User: The target is transcription elongation factor GreA from Synergistota.

Target sequence: MSMQRTQHDDVILMTKEGYQKLRAELIKLRSDGRSEISKQLEEARSFGDLSENAEYHAAKEAQAKLEARIQFLESQLSKAKIIDNDQIDTSQVTLGTKVTLKDLDLNKEFTYVIVNSEETDPNNHRISVSSPVGQAIIGKAVGDEVIARAPRGIRRLKILRIEI

Starting nanobody, numbered sequentially along the chain: QVQLVESGGGLVQAGGSLRLSCAASESLSSFYWVGWFRQAPGPEREFVATIVTRSGSPYYRNSVKGRFTISRDNAKNTVYLQMNNMKPEDTAVYYCAALELLSGSGVRARRYWGQGTQVTVSS

Folding the sequences together gives this model.
């Protein structure tokens, strides 16, 4: 019997599609993003006194945001654990599940895929687990009724179906 | 502190059977899944089988489906891997693993590892 300390690692769960999207963004930022910032800084320097130059300060702020985004993506991707469909628990709302909800006030159904906040895609009904709706339904089962407190108001929702 | 303790490893002849146990220091319900990974010389740890703790649903690597069965005993905080019709390619160090979802995010998780138990399948 061993009383040794258990080893662990921290991971970021994401879908395969989400991983590929973030990786593509990182590649683009490292190349195109850095090139664009270099051009903006070059143009700003042509105006002379950089300490009070509004264009120079704007370019430096954009550079800081770019590099922060690159570092964030590198960290996320290095910790990523891609969820295989075979390992998704459909007995509850979890990351990677497709959830059909009934809005009890509108009497209408909506279907969302629950994803990592970095994988959000409004055009394909991919909503973040951290969104008001996502937070309200995470861990819930079919038949549960929940209240989501969104900026646009309170939504009363019923979970109709959880699938892959 | 989470502890995962494997037992049941050893030497077995091809075609034989072996049962691994993983005792957790906490209720299995503290984890999203508990399961088994294995590492042969050289490659990274590969997925073998998991059981989702809430539903009890098992999942298997394709190469072990039909031969291996994962199960649990919630009262003993223990997960089992029954390995039948074993093959030399099943030779590896088998690790118990558990995934804990970290509160507040639903996407951040902590994966715990046991110390591993050697399984050797002779021809």
């Amino acid at each position: 019997m061993s009383m040794q300390r258990t080893q662990h690692d921290d991971v970021i769960l994401m879908t395969k599609e989400g991983y590929q999207k973030l990786r593509a963004e990182l590649i683009k930022l490292r190349s195109d993003g850095r090139s664009e910032i270099s051009k903006q800084l070059e143009e700003a320097r042509s105006f002379g006194d950089l300490s009070e130059n509004a264009e120079y300060h704007a370019a430096k702020e954009a550079q800081a945001k770019l590099e922060a985004r690159i570092q964030f993506l590198e960290s996320q991707l290095s910790k990523a654990k891609i969820i295989d469909n075979d390992q998704i628990d459909t007995s509850q709302v979890t990351l990677g599940t497709k959830v059909t909800l009934k809005d009890l006030d509108l009497n209408k159904e909506f279907t969302y895929v629950i994803v990592n906040s970095e994988e959000t895609d409004p055009n394909n009904h991919r909503i973040s687990v951290s969104s008001p709706v996502g937070q309200a339904i995470i861990g819930k089962a079919v038949g549960d009724e929940v209240i989501a407190r969104a900026p646009r108001g309170i939504r009363r929702l019923k979970i109709l179906r959880i699938e892959i | 502190q989470v502890q995962l303790v494997e037992s049941g490893g050893g030497l077995v002849q091809a075609g034989g059977s072996l049962r691994l146990s993983c005792a957790a220091s906490e209720s299995l319900s503290s984890f999203y899944w508990v399961g088994w990974f294995r590492q042969a010389p050289g490659p990274e740890r590969e997925f073998v089988a998991t059981i989702v703790t809430r539903s009890g649903s098992p999942y298997y690597r394709n190469s072990v489906k039909g031969r291996f069965t994962i199960s649990r005993d919630n009262a003993k905080n223990t997960v089992y891997l029954q390995m039948n019709n074993m093959k030399p390619e099943d030779t590896a160090v088998y690790y118990c693993a558990a995934l804990e979802l970290l509160s507040g995010s639903g996407v951040r998780a902590r994966r715990y590892w046991g110390q591993g138990t050697q399984v050797t399948v002779s021809s």

Advisor: All structures and effects on binding here are computed, not measured.

User: Trial 1 changes CDR3. V107 pairs backbones with target L13 and rests against L95, N116 and V129, while R110 touches target H8 and salt-bridges to D10. V107T with R110H: good idea or bad idea?

Advisor: Bad idea; predicted binding drops sharply. The complex can no longer be modelled reliably, so the new contacts are unknown. Threonine adds polarity to a largely hydrophobic contact and histidine probably gives up the salt bridge; either could be responsible.

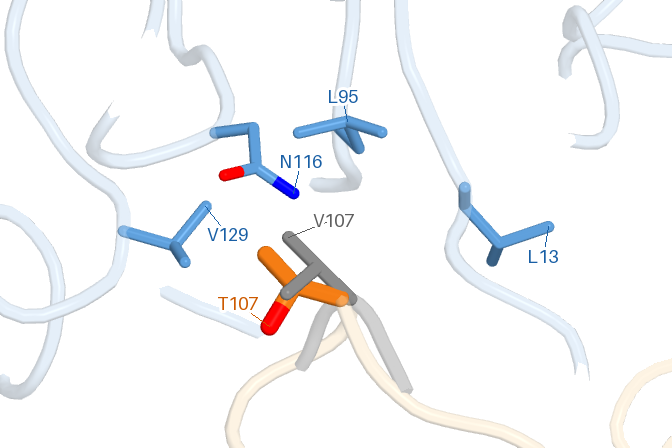
V107T beside target L13, L95, N116 and V129, with the old side chain gray, the new one orange and target residues blue. Here and below, any dashes link polar atoms that lie close in one sampled model; the text counts only contacts that most of the models share.

User: In trial 2, Y32 in CDR1 starts against target D89 and T94, hydrogen-bonded to the D89 backbone. S55 in CDR2 also bonds to D89. Is Y32F with S55T enhancing, neutral or detrimental?

Advisor: Strongly detrimental to predicted affinity, so the starting design remains the running best. No dependable binding arrangement emerges. Removing tyrosine's hydroxyl or adding a methyl to serine may disturb the bonding around target D89.

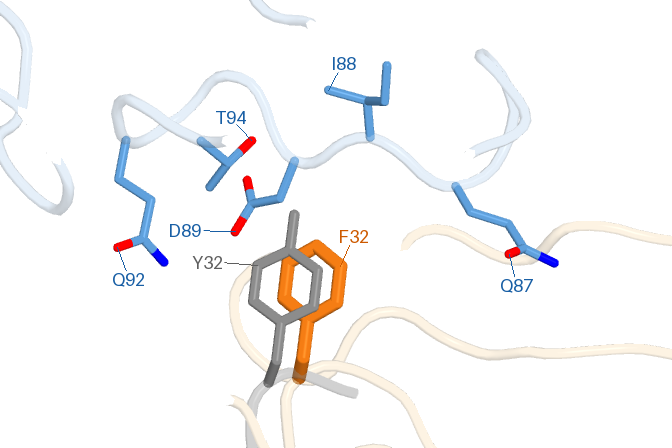
Y32F beside target Q87, D89, Q92 and T94.

User: Trial 3 is V52I, in CDR2, where valine touches target D89. Should it go into affinity maturation?

Advisor: Yes; it is predicted to boost binding and joins the running best. Isoleucine keeps target D89 and also reaches Q87, suggesting that its extra carbon fills spare room. Elsewhere, binder Y32 gains a hydrogen bond to target T94, and binder Q115 loses one to target Q4.

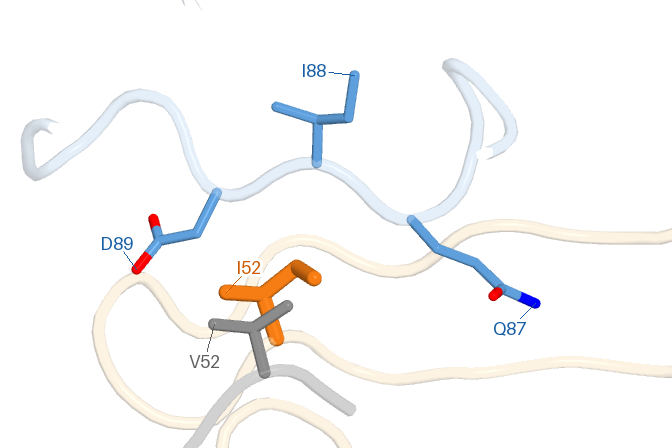
V52I beside target Q87, I88 and D89.

User: Trial 4 combines Y59K and R111F. In CDR2, Y59 touches target D86. In CDR3, R111 lies against target D9, with a backbone hydrogen bond and a salt bridge. Does the pair reduce affinity?

Advisor: No, it raises predicted affinity, and both mutations carry forward. K59 still touches target D86, whose negative charge should suit lysine. F111 keeps the backbone bond, loses the salt bridge and settles against target K81, possibly a better neighbor for a neutral ring than for arginine. Binder L4 and W113 also gain contacts with target T6 and Q7, respectively. Neither mutation can be credited alone.

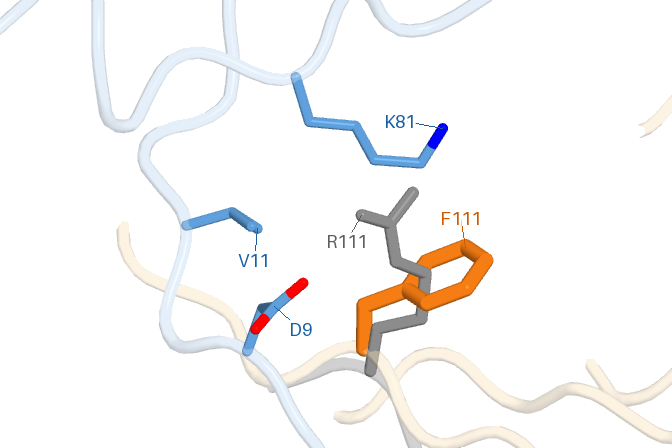
R111F beside target D9, V11 and K81.

User: Trial 5 makes S105Y, G106I and R110N in CDR3. S105 grazes target V129 and Q135, G106 grazes target L95 and V129, and R110 holds target H8 and D10. Does binding drop?

Advisor: Yes, it drops steeply in the prediction. Y105 finds no lasting partner, while I106 meets target V129 and I138. N110 retains target H8 but loses the D10 salt bridge, which binder R108 picks up. Binder L4 and W113 lose contacts too, so the new packing may come at the expense of the grip on the target's N-terminal strand.

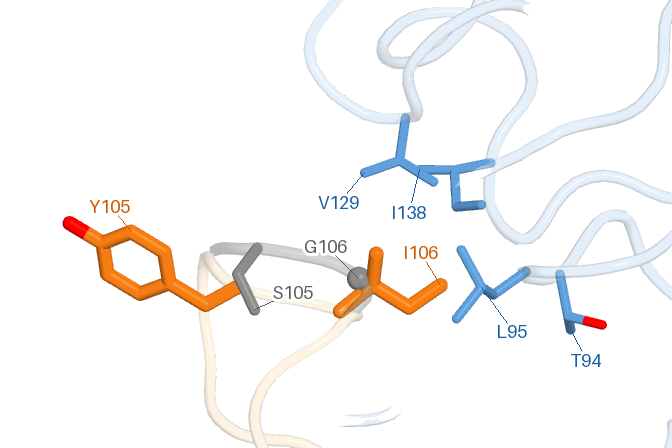
G106I and S105Y beside target T94, L95, V129 and I138.

User: Trial 6 pairs S55G with S105Y. S55 now only brushes target D89 and S91, as S105 does target V129 and Q135. Is this variant going to bind worse?

Advisor: Yes, it is expected to bind worse. G55 makes no stable contact, and Y105 now lies against target I138 and G139. Binder Y32, V107 and W113 each give up an interaction, perhaps because accommodating the ring shifts the binder, though glycine could also loosen CDR2.

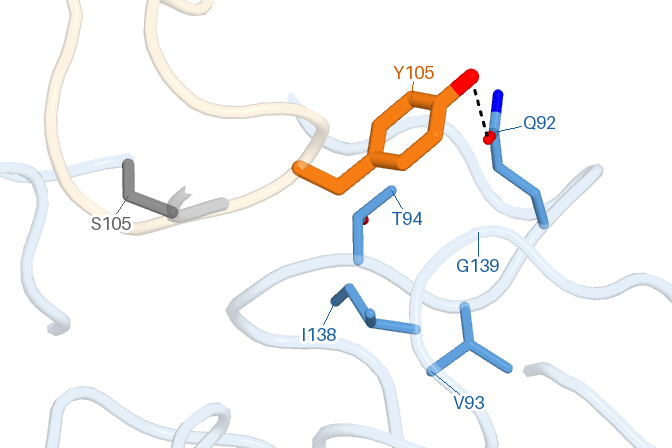
S105Y beside target T94, I138 and G139, with the old binder overlaid on the new pose.

User: For trial 7, Y32 nestles against target I88, D89 and T94, hydrogen-bonding to the latter two, while L101 in CDR3 skims target L13. Y32Q with L101W: good idea or bad idea?

Advisor: Bad idea; modelled binding falls a long way. Q32 bonds to target Q92 instead, and W101 reaches target T94, I138 and G139. Binder W33 loses target Q87, and binder R54 loses target Q92. The added tryptophan surface apparently cannot make up for the disrupted CDR1 and CDR2 contacts.

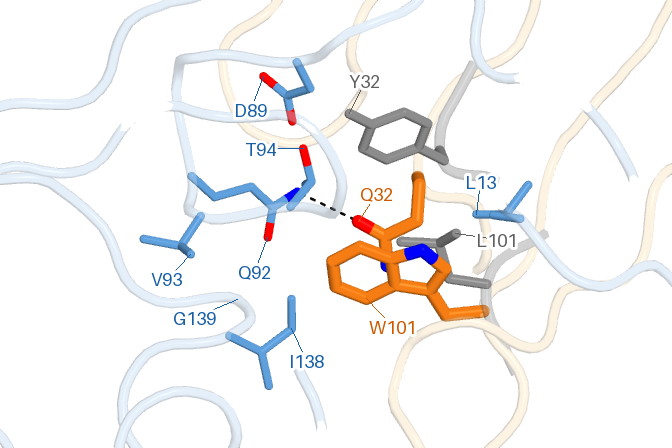
Y32Q and L101W beside target L13, D89, Q92, T94 and I138.

User: Trial 8 is A109K, in CDR3. The alanine pairs backbones with target V11 and sits against L13. Enhancing, neutral or detrimental?

Advisor: Severely detrimental, by prediction. The binder has no trustworthy placement, so there are no new contacts to inspect. A plausible reason is that the close strand pairing leaves room for a methyl group beside target L13, but not for a long, charged side chain.

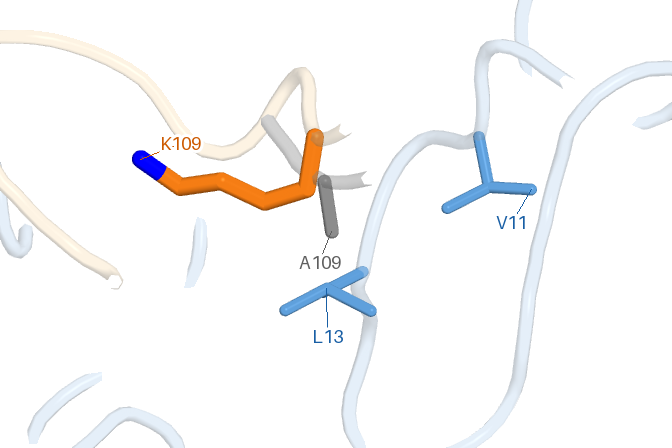
A109K beside target V11 and L13.

User: Trial 9 combines W33S with the reversion K59Y. W33 in CDR1 leans on target Q87, and K59 on target D86. Should these go into affinity maturation?

Advisor: No; they are predicted to undermine binding badly. S33 falls out of contact, although Y59 covers target D86 and Q87. Binder Y32 also lets go of target T94. Losing the large ring may unsettle CDR1, but the loss of lysine's charge could contribute too.

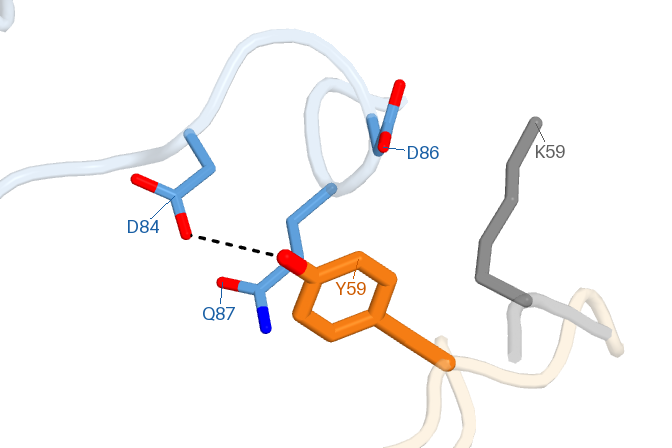
K59Y beside target D84, D86 and Q87.

User: Trial 10 makes T53S, P58A and S105D. The CDR2 residues T53 and P58 have no consistent target contact, and S105 just grazes target V129 and Q135. Does this set reduce affinity?

Advisor: No, it raises computed affinity, and all three enter the running best. D105 rests against target V129, and binder T50 gains a hydrogen bond to the target D86 backbone. S53 and A58 stay out of contact but might let CDR2 settle differently. The contacts do not reveal which mutation matters.

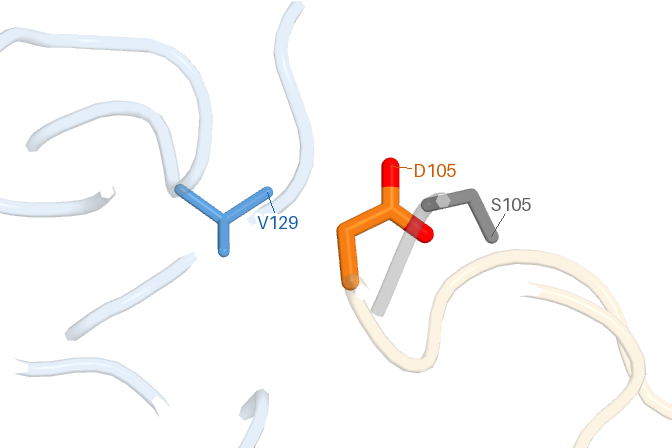
S105D beside target V129.

User: Trial 11 is W33S alone, replacing the ring that lies on target Q87. Judge this variant: does binding drop?

Advisor: Yes, predicted binding drops heavily. Serine makes no lasting contact, binder Y32 loses its bond to target T94, and binder F47 and T50 release target D86. Gains along the target's N-terminal strand do not compensate. This isolates W33 as important, probably both for its own contact and for bracing its neighbors.

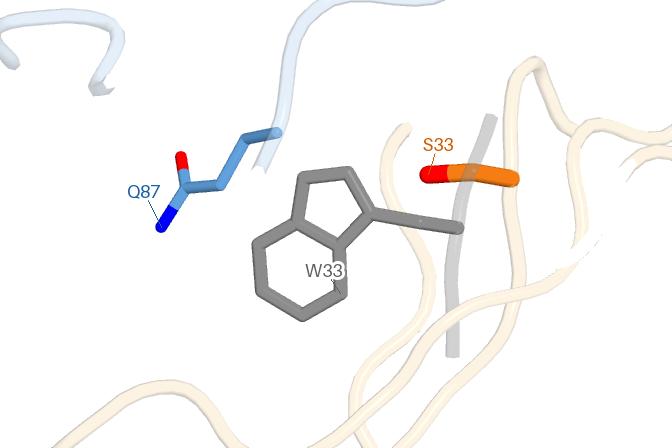
W33S beside target Q87.

User: Trial 12 pairs W33T with R54T. W33 touches target Q87, and R54 in CDR2 lies against target Q92 and hydrogen-bonds to it. Will this variant bind worse?

Advisor: Yes, far worse in the prediction. T33 is out of contact, while T54 trades target Q92 for hydrogen bonds to D89 and S91. Binder F47 and T50 again lose target D86, and binder I52 loses target Q87. The resemblance to W33S suggests that the missing tryptophan is a cause, leaving the effect of R54T uncertain.

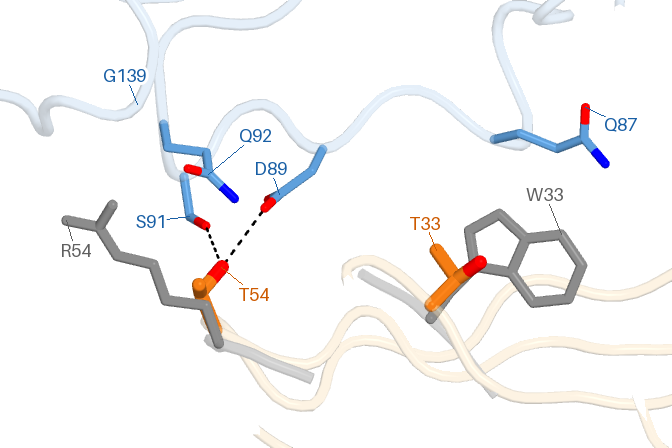
R54T and W33T beside target Q87, D89, S91 and Q92.

User: Trial 13 changes I52, which sits against target Q87 and D89. I52F: good idea or bad idea?

Advisor: Neither, really. Predicted binding holds steady, and the running best keeps I52. Phenylalanine adds target I88 to those contacts and binder S55 bonds to target D89, but binder V107 loses target N116. The site seems to tolerate bulk beyond isoleucine without rewarding it.

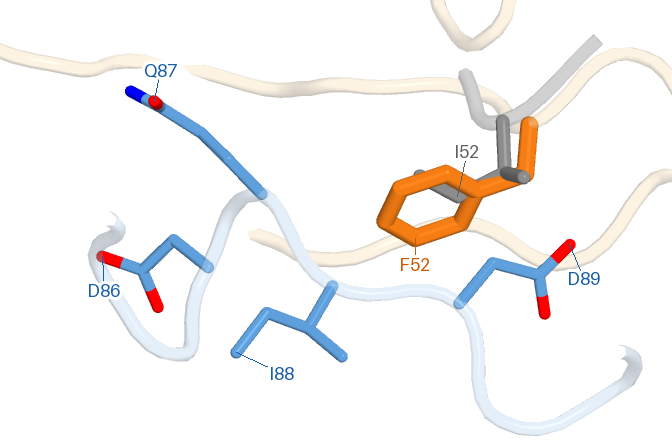
I52F beside target D86, Q87, I88 and D89.

User: Trial 14 is F111H. The phenylalanine pairs backbones with target D9 and rests on K81. How would you classify its effect on affinity?

Advisor: Neutral, as modelled, so F111 stays. Histidine preserves both interactions. The backbone bond needs no particular side chain, and either flat, largely uncharged ring appears to suit target K81.

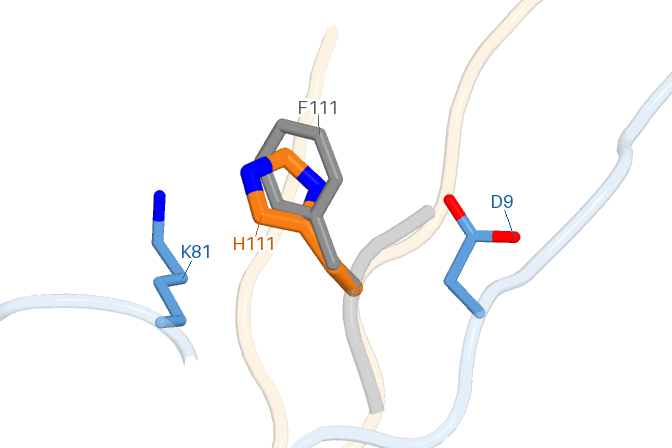
F111H beside target D9 and K81.

User: Trial 15 is L99F, in CDR3, where leucine meets target L13. Should it go into affinity maturation?

Advisor: No; it is expected to weaken binding. F99 still touches target L13, but binder D105 loses target V129 and binder Q115 no longer lies against target R5. The larger, stiffer ring may nudge the binder out of its close fit.

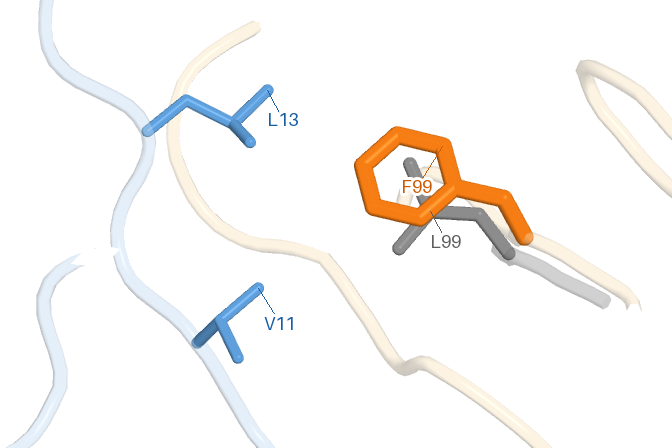
L99F beside target V11 and L13.

User: Trial 16 makes Y32F, L99I and R110Y. Y32 touches and hydrogen-bonds to target D89 and T94, L99 meets target L13, and R110 touches target H8 and salt-bridges to D10. Do these reduce affinity?

Advisor: Yes, they greatly reduce predicted affinity. F32 keeps only its packing against target T94, I99 scarcely reaches target L13, and Y110 touches target H8 and D10 without a salt bridge. Binder T50, I52 and D105 lose contacts as well. The missing polar bonds are likely contributors, though the three effects cannot be separated.

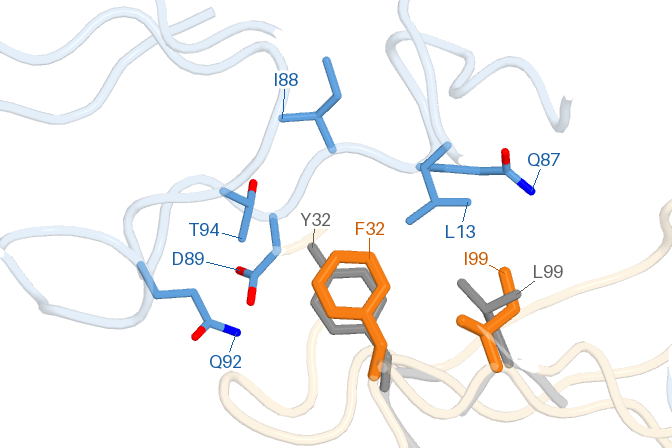
Y32F and L99I beside target L13, D89 and T94.

User: Which design is best overall?

Advisor: The running best from trial 10, carrying V52I, T53S, P58A, Y59K, S105D and R111F. It is predicted to bind far better than the start, with a confidently modelled interface.

Its sequence: QVQLVESGGGLVQAGGSLRLSCAASESLSSFYWVGWFRQAPGPEREFVATIISRSGSAKYRNSVKGRFTISRDNAKNTVYLQMNNMKPEDTAVYYCAALELLSGDGVRARFYWGQGTQVTVSS

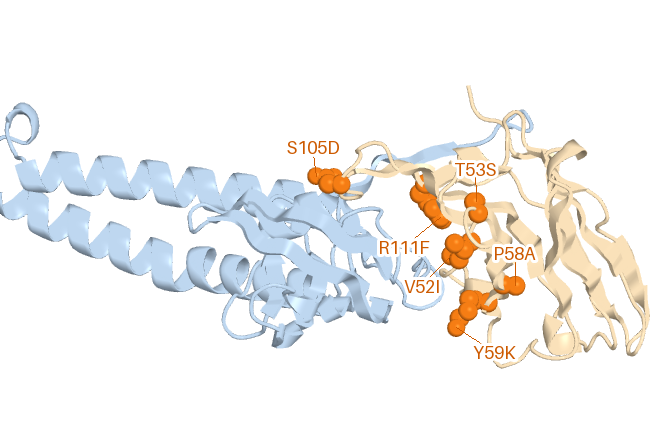
The whole final complex, with the target pale blue, the binder pale orange and side chains that differ from the start as orange spheres.

User: What does this target want from a binder?

Advisor: The predictions favor a grip on two regions. In the first, binder V107, A109, F111 and W113 pair backbones with target L13, V11, D9 and Q7, respectively. This arrangement appears to suit a small residue at binder position 109, leucine at 99, and phenylalanine or histidine at 111. A hydrophobic valine at 107 and a positive arginine at 110, facing target D10, also look worth keeping, although they change only alongside other mutations.

In the second, the binder holds the target loop from D86 to T94. Binder W33 has the clearest support, with isoleucine or phenylalanine at 52. Combined mutations also point to a hydrogen-bonding tyrosine at 32 and a lysine at 59 near target D86.

The predictions argue against shrinking binder W33, putting a long, charged side chain at 109 or enlarging L99 to phenylalanine. They also discourage bulky CDR3 additions that gain new contacts while established ones are lost.